Mutations in an antibody Fv designed against ArsR

The target is the DNA-binding transcriptional repressor ArsR from Enterobacterales.

Target sequence: MNENEIFKALADPTRRAIFEKLAIGSMNASALREGMQISQSAMSQHLAVLRHAGLVCEERQGVSSITKSIPRVWR

Starting Fv, with VH and VL each numbered sequentially: VH: EVQLVQSGAEVKKPGASVKVSCKASGFTFTSYFFHWVRQRPGQGLEWIGWINADDGRTMFDPKFQGKARITVDASISTAYLELSRLRSDDTAVYYCSRDTLDYWGQGTLVTVSS VL: AVVMTQTPLSLPVTLGQPASISCKSSQSVLKIYGILLFNWFQQRPGQSPKRLIYLLSNRDSGVPDRFSGSGSGTDFTLKISRVEAEDLGVYYCWQLHDNIGTFGQGTKLEIK

The two are predicted to dock like this:
Amino acid sequence: MNENEIFKALADPTRRAIFEKLAIGSMNASALREGMQISQSAMSQHLAVLRHAGLVCEERQGVSSITKSIPRVWR
Amino acid sequence: EVQLVQSGAEVKKPGASVKVSCKASGFTFTSYFFHWVRQRPGQGLEWIGWINADDGRTMFDPKFQGKARITVDASISTAYLELSRLRSDDTAVYYCSRDTLDYWGQGTLVTVSS
Amino acid sequence: AVVMTQTPLSLPVTLGQPASISCKSSQSVLKIYGILLFNWFQQRPGQSPKRLIYLLSNRDSGVPDRFSGSGSGTDFTLKISRVEAEDLGVYYCWQLHDNIGTFGQGTKLEIK
């Protein structure tokens, strides 16, 4: 139960843009990074924050939003 | 800087097909989702579907399933909407947009009349 | 699927006065993480739509601060604190739910 972590994770404009894109559907990690025009290390840090907040996950085919698929994080 | 430029107006007869294009510039084409949105005369916006420009995956509103087809050609940074078996009530302006609809094309009028 | 219902469908206002537009979703927008994939759009006569608000309450670049979005559950509101002539047009709410986008029917903002 990490509502405060979620709000902090989405306070950053770049993380909002990443999450907004992934909420549509999954994306190849390389395509996601190139579209954001940020370094690999910056993208890794943003994704780590989003993962810790339970907003995204990495799959074999890229990164996706988990807001619809994660019932174990309940409010 | 970010631009979505659509193909010109089309006039079609019932039963025909139409293919509308949306050429993107100013951003990395394959990093985005593209949407198509319909607006019939005097009416509101209707979402049709999206495509992931990287892998070609699509999603549609159920009412357009089997009616609409969305494709991309990454070599020319262009997304397409194809509508089949046109009816007069398919007459509308068709818009393309990207991601969560942050930028929009100028619209393409498709007129279907006998 | 989700149905988005806007009220009112037509909203006459006096310049300089506030305006409020309601949008109701037929299904609860997920609040599991405090996240609302909910946008507002403005369409001026003869123009393409333009996004005003994304993720419930974030203004797009260049959108005046007299526009604000809020809401939770099934009830969402776009407010204009003081209407100006350039605000005329039709306003749409939109959400993405289960990978499917849905628009409200639109609210036409008119002067007088």
């Amino acid at each position: 139960m990490n509502e405060n972590e979620i709000f902090k994770a989405l306070a950053d404009p770049t993380r909002r843009a990443i999450f907004e894109k992934l909420a549509i559907g999954s994306m190849n990690a390389s395509a996601l990074r190139e579209g954001m025009q940020i370094s690999q290390s910056a993208m890794s840090q943003h994704l780590a924050v989003l993962r810790h907040a339970g907003l995204v996950c990495e799959e074999r085919q890229g990164v996706s939003s988990i807001t619809k698929s994660i019932p174990r994080v309940w409010r | 800087e970010v631009q979505l430029v659509q193909s010109g107006a089309e006039v079609k007869k019932p039963g025909a097909s139409v293919k509308v294009s949306c050429k993107a510039s100013g951003f990395t084409f394959t990093s985005y989702f593209f949407h198509w949105v319909r607006q019939r005369p005097g009416q509101g916006l209707e979402w049709i579907g999206w495509i992931n420009a990287d892998d070609g995956r699509t999603m549609f509103d159920p009412k357009f399933q089997g009616k609409a087809r969305i494709t991309v050609d990454a070599s020319i940074s262009t997304a397409y909407l194809e509508l089949s078996r046109l009816r007069s009530d398919d007459t509308a302006v068709y818009y393309c947009s990207r991601d969560t609809l942050d930028y929009w094309g100028q619209g393409t009028l498709v007129t279907v009349s006998s | 699927a989700v149905v988005m219902t806007q009220t009112p469908l037509s909203l006459p206002v006096t310049l300089g006065q506030p305006a409020s537009i309601s949008c109701k979703s037929s299904q609860s927008v997920l609040k599991i993480y405090g996240i609302l994939l909910f946008n507002w759009f403005q369409q001026r006569p003869g123009q393409s739509p333009k996004r005003l608000i994304y993720l419930l309450s974030n203004r797009d670049s260049g959108v005046p601060d007299r526009f604000s979005g809020s809401g939770s559950g099934t009830d969402f509101t776009l407010k204009i604190s003081r209407v100006e002539a350039e605000d005329l047009g039709v306003y749409y709410c939109w959400q993405l739910h289960d990978n499917i986008g849905t628009f409200g029917q639109g609210t036409k903002l008119e002067i007088k």

All structures and outcomes described here are computed predictions, and none has been checked by experiment.

Mutant 1. With VH D99→Y and VL Y33→R, predicted affinity falls far below that of the starting design, which remains the current lead. VH D99, in CDR-H3, forms a salt bridge with target K21, while VL Y33, in CDR-L1, rests against target I6 and V73. The mutant cannot be placed reliably on the target. Either the lost charge pair or the new charge beside nonpolar residues could be responsible.

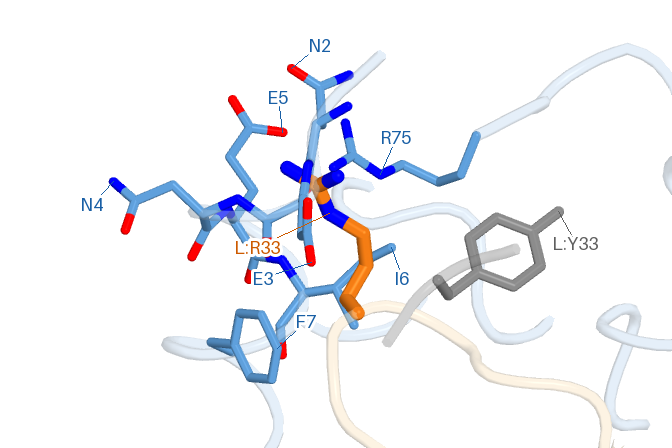
VL Y33→R is overlaid on the earlier pose near target E3, I6 and F7, with the old side chain gray, the new one orange and target residues blue. In every panel, a dashed line is a polar contact in that particular model; the discussion ignores those that don't recur across predictions.

Mutant 2. Against ArsR, VH F33→M with VL I32→L makes for a far worse predicted binder, with no dependable binding geometry. The ring of VH F33, in CDR-H1, lies against target K21, I24, G25 and M27, whereas VL I32 only grazes target V73 and W74. Flexible methionine may be a poor substitute for that broad, flat surface, though the two effects are not separated.

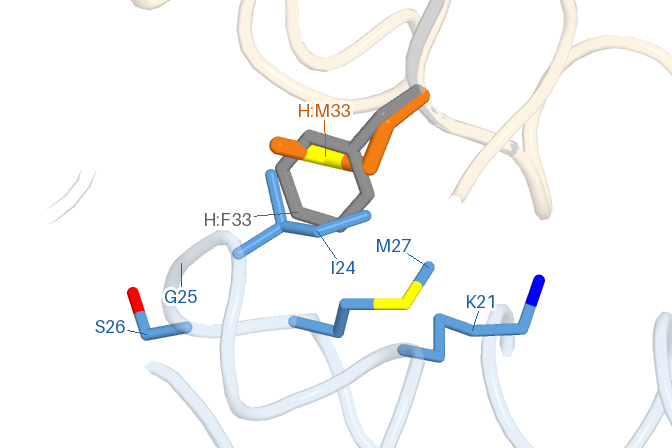
VH F33→M is overlaid on the earlier pose beside target K21, I24, G25 and M27.

Mutant 3. The computed consequence of VH S31→L and VL L30→V is greatly weakened binding. VH S31, in CDR-H1, hydrogen-bonds through its backbone to target K21 and also bonds to the backbone of target A31 and G35. VL L30 has no lasting target contact. No convincing complex emerges, perhaps because leucine lacks a hydroxyl and crowds a close polar fit.

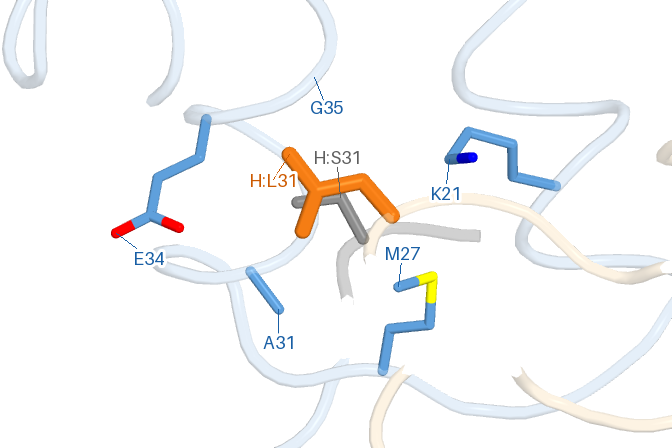
VH S31→L is shown with target K21, A31, E34 and G35.

Mutant 4. With VH F33→I and VL L30→K, the binder's modelled hold is much weaker, and its placement is uncertain. The ring that covers target K21, I24, G25 and M27 gives way to a branched aliphatic group. Together with mutant 2, this suggests that hydrophobicity alone is insufficient at VH 33, although the new lysine could also disturb CDR-L1.

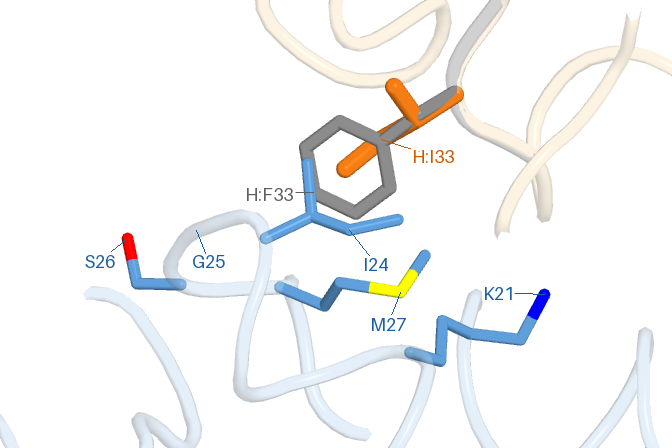
VH F33→I is superimposed on the earlier pose beside target K21, I24 and M27.

Mutant 5. For VH N52→K and VH T100→V, predicted affinity declines from the current lead. In CDR-H2, VH 52 trades a hydrogen bond to the backbone of target S26 for packing against M27. In CDR-H3, valine still touches target E20 but, lacking threonine's hydroxyl, cannot hydrogen-bond to it, and the contact with target I24 also goes. Either missing bond may contribute.

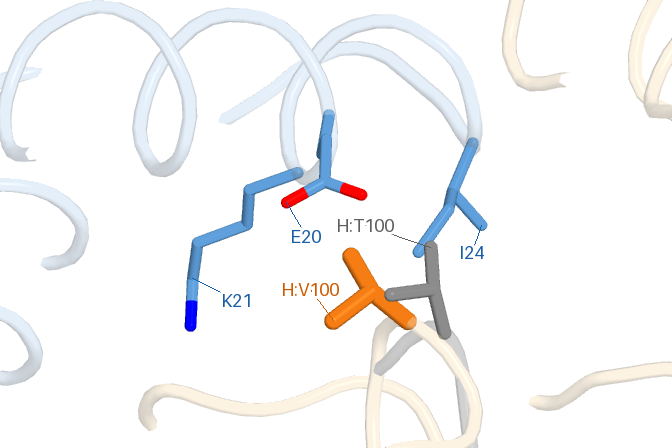
VH T100→V is shown with target E20, K21 and I24.

Mutant 6. VH H35→W with VH R57→L is expected to make a far worse binder. VH H35, in CDR-H1, only brushes target I24, and VH R57, in CDR-H2, hydrogen-bonds to target S26. Tryptophan may be too bulky, and a leucine side chain cannot form that bond, but there is no reliable mutant structure to support either explanation.

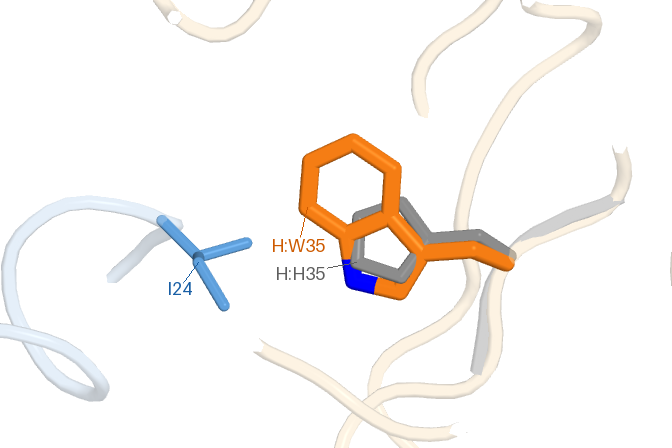
VH H35→W is overlaid on the earlier pose next to target I24.

Mutant 7. The predicted consequence of VH D99→N and VL L30→S is a large loss of binding, with no settled arrangement on the target. Asparagine keeps roughly the shape of aspartate but removes the charge that pairs with target K21. Since VL L30 makes no persistent contact, the VH mutation is the likelier cause.

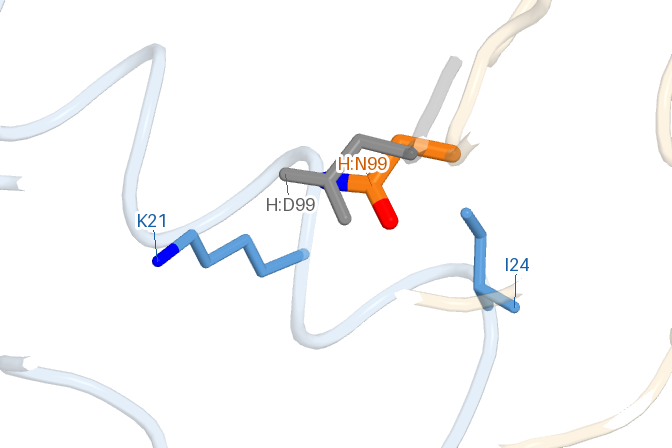
VH D99→N is shown with target K21 and I24.

Mutant 8. In the mutant carrying only VH D99→N, the computed hold on the target is much weaker, and again no trustworthy complex forms. This mutation is therefore damaging without any change at VL 30. Because the side chain hardly changes size, the result points to the salt bridge with target K21 as an anchor.

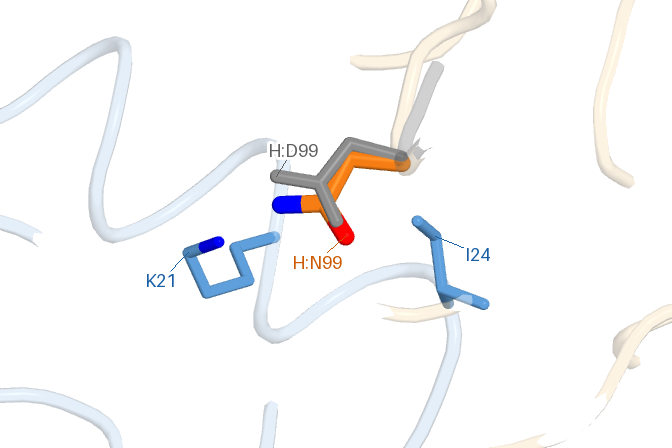
VH D99→N is superimposed on the earlier pose beside target K21 and I24.

Mutant 9. With VL L55→Y, predicted affinity improves, and the mutant becomes the current lead. Leucine at this CDR-L2 position lies against target R16 and E20. Tyrosine gives up the first contact but adds a hydrogen bond to E20, so a polar tip plausibly suits this charged patch. The binder also shifts: VH T100 loses target E20, and VL I35 exchanges target I6 for R16. The gain may thus involve more than the new bond.

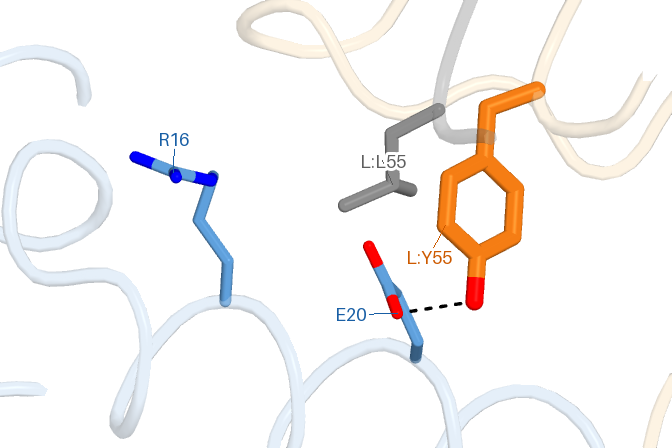
VL L55→Y is shown with target R16 and E20.

Mutant 10. Against ArsR, VH D54→Y with VH R57→N makes for a better predicted binder, and both CDR-H2 mutations join VL Y55 in the current lead. Aspartate at VH 54 touches target A31, while tyrosine reaches N28 as well. VH N57 loses the hydrogen bonds that arginine makes to target S26, and VL Y55 loses its bond to target E20, so these bonds appear dispensable here. Broader packing or the removal of charged groups could explain the gain.

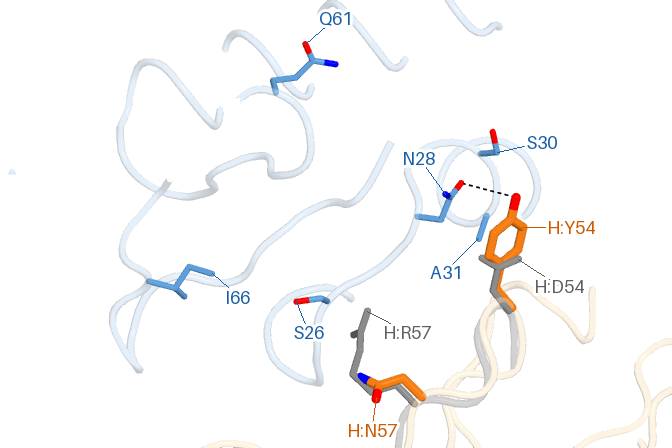
VH D54→Y and VH R57→N are shown with target S26, N28, S30 and A31.

Mutant 11. The modelled consequence of VH Y54→N is essentially preserved binding, and the current lead keeps its tyrosine. Asparagine retains the contact with target A31 but not N28, while VH W50 regains packing against target I24. The aromatic ring thus seems unnecessary, and the gain in mutant 10 may owe more to removing the aspartate or changing VH 57.

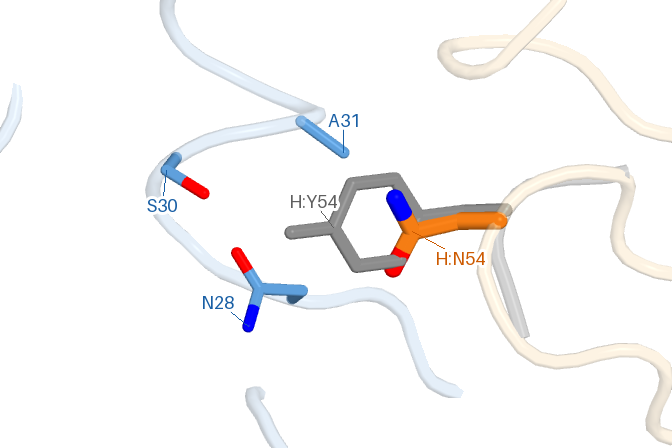
VH Y54→N is shown with target N28, S30 and A31.

Mutant 12. With VH S31→Y and VH F33→D, the predicted hold is far weaker, and the binder has no well-defined position. A large ring replaces the serine that fits against the backbone of target A31 and G35, and a carboxylate replaces the ring over target I24 and M27. Crowding and the cost of burying a charge are both plausible penalties.

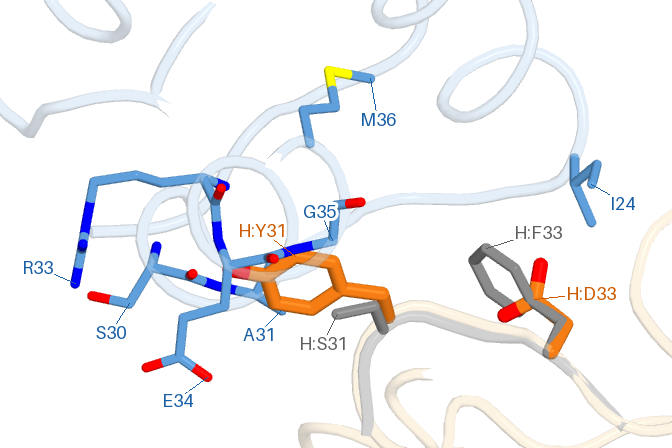
VH S31→Y and VH F33→D are overlaid on the earlier pose near target I24, A31, E34 and G35.

Mutant 13. For VH Y54→D and VH D99→N, computed affinity drops far below the current lead. The binder shifts, and VH N99 touches target I24 but no longer pairs with K21, which also slips away from VH F33. VH D54 keeps target A31 and loses N28. The broken salt bridge fits the reading of mutant 8, though the restored aspartate may add to the loss.

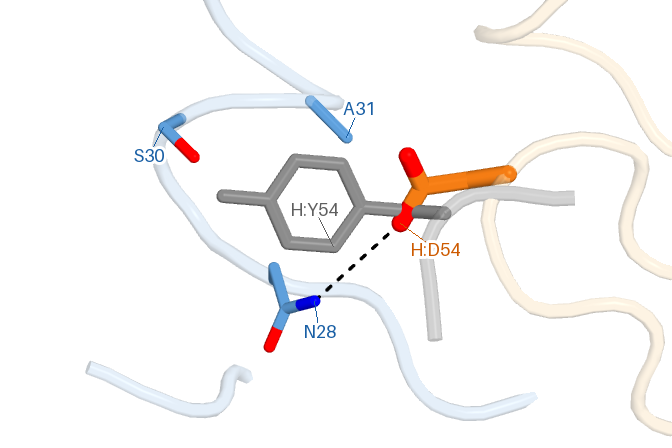
VH Y54→D is shown with target N28, S30 and A31.

Mutant 14. VH N52→K alone makes for a far worse predicted binder. Lysine here preserves a hydrogen bond to the backbone of target S26, so the local contacts do not explain the decline. Farther away, VL Y33 leaves target I6 and L10 for P71, and VL L37 loses target I24. The longer, charged side chain may alter how the whole Fv sits, and may also have contributed in mutant 5.

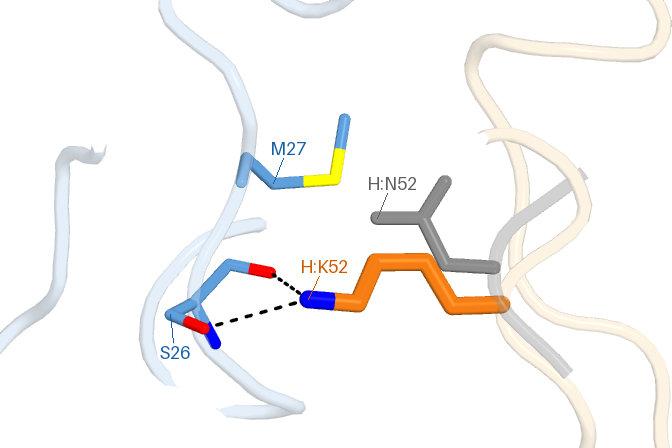
VH N52→K is shown with target S26 and M27.

Mutant 15. The expected consequence of the reversions VH Y54→D and VL Y55→L is greatly weakened binding. VH 54 loses target N28, while VL L55 lies against target R16, F19 and E20, where tyrosine touches only E20. The binder moves, restoring the bond from VH T100 to target E20 but taking VL Y33 off target I6 and L10. The decline agrees with mutants 9 and 10 and suggests that touching more residues need not mean a better fit.

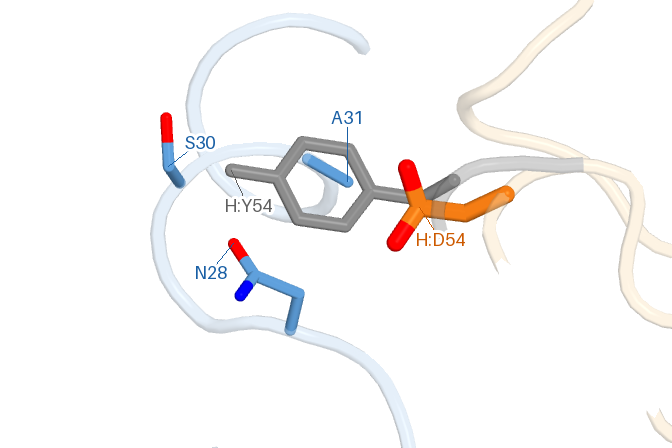
VH Y54→D is drawn beside target N28, S30 and A31.

Mutant 16. With VH D99→Y and VL I32→L, the modelled hold is much weaker, and no credible complex is found. In the current lead, VH D99 contacts target I24 and pairs with K21, while VL I32 rests on target F19. Loss of the carboxylate is the likelier cause, as every mutant lacking it fares badly, but the leucine may contribute.

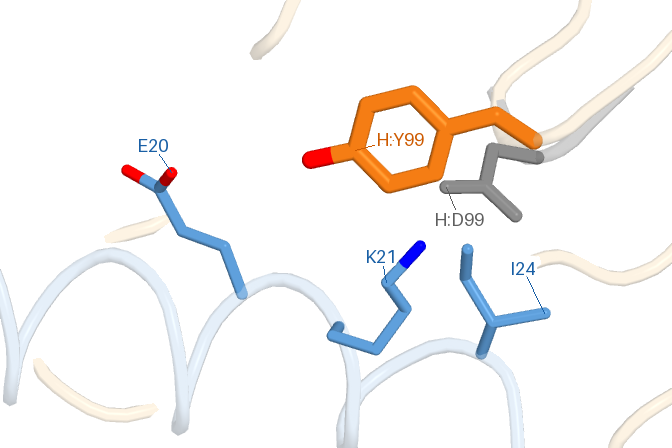
VH D99→Y is overlaid on the earlier pose near target E20, K21 and I24.

Mutant 17. With VL Y54→M and VL Y55→R, predicted affinity improves, and both mutations enter the current lead. Where tyrosine at VL 55 merely touches target E20, arginine forms a salt bridge, and it also lies against target R16 despite their like charges. At framework position VL 54, tyrosine has no stable contact and methionine only skims target E20. The binder resettles, with VL I32 taking over target I6 and L10 from VL Y33. The salt bridge is a likely source of the gain, although neither mutation is tested alone.

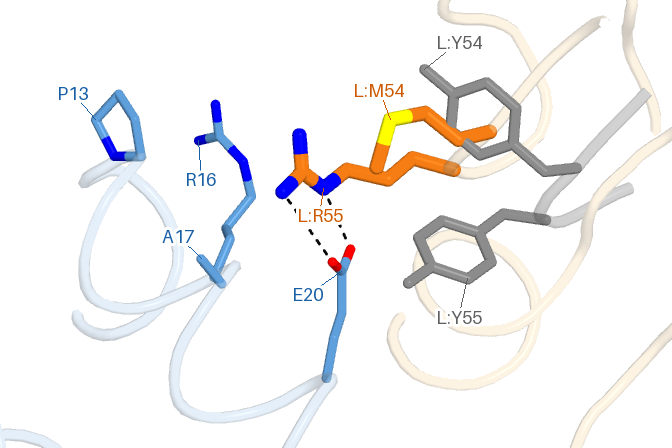
VL Y55→R and VL Y54→M are shown with target P13, R16, A17 and E20.

Mutant 18. Against ArsR, VH S31→G with VL R55→L makes for a worse predicted binder, and neither mutation is kept. Glycine retains the backbone hydrogen bond to target K21 but loses serine's bonds to A31 and G35. Leucine still touches target R16 and E20 but cannot form the salt bridge. As the binder shifts, VH Y32 bonds to the backbone of target G35 and VH T100 to target E20, apparently without making up the difference.

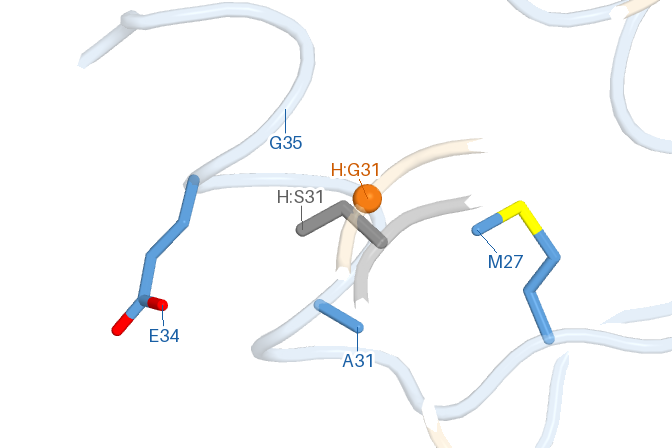
VH S31→G is shown with target M27, A31, E34 and G35.

The best design overall is mutant 17, which is predicted to bind far better than the starting Fv and differs from it by VH D54→Y, VH R57→N, VL Y54→M and VL L55→R.

Final sequence: VH: EVQLVQSGAEVKKPGASVKVSCKASGFTFTSYFFHWVRQRPGQGLEWIGWINAYDGNTMFDPKFQGKARITVDASISTAYLELSRLRSDDTAVYYCSRDTLDYWGQGTLVTVSS VL: AVVMTQTPLSLPVTLGQPASISCKSSQSVLKIYGILLFNWFQQRPGQSPKRLIMRLSNRDSGVPDRFSGSGSGTDFTLKISRVEAEDLGVYYCWQLHDNIGTFGQGTKLEIK

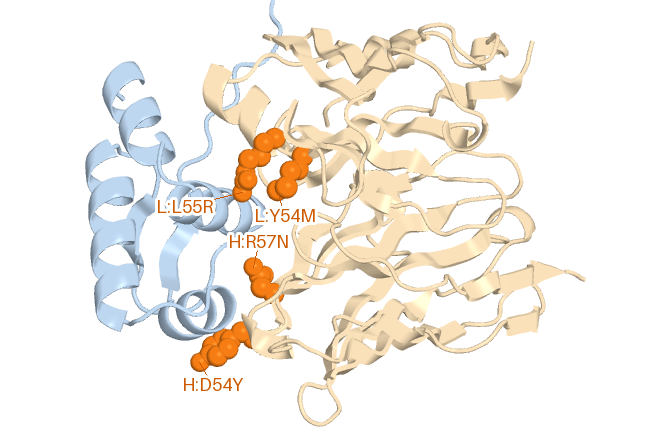
The final complex is shown with the target pale blue, the binder pale orange and the side chains that differ from the start as orange spheres.

The predictions favor a binder that meets two neighboring charges on an ArsR helix with their opposites: aspartate at VH 99 for target K21, and arginine at VL 55 for target E20. The evidence is firmest for the aspartate, where even asparagine is very costly. At VL 55, tyrosine also outperforms leucine, and arginine does better still in company with VL M54.

Around these charges, the models favor a small hydrogen-bonding serine at VH 31, phenylalanine at VH 33 over target I24 and M27, and asparagine at VH 52 against the backbone of target S26. The first two preferences rest on paired mutations only. VH 54 accepts either tyrosine or asparagine, both neutral, and VH 57 need not touch the target. In the final model, VL I32, Y33 and L36 cover a nonpolar patch formed by target I6, F7, L10 and F19, while VH W50, VL L96 and VL N99 gather around target I24.

The predictions argue most directly against neutralizing VH 99 or placing lysine at VH 52. With less certainty, they also disfavor removing the ring at VH 33, adding bulk at VH 31 or VH 35, and returning aspartate to VH 54.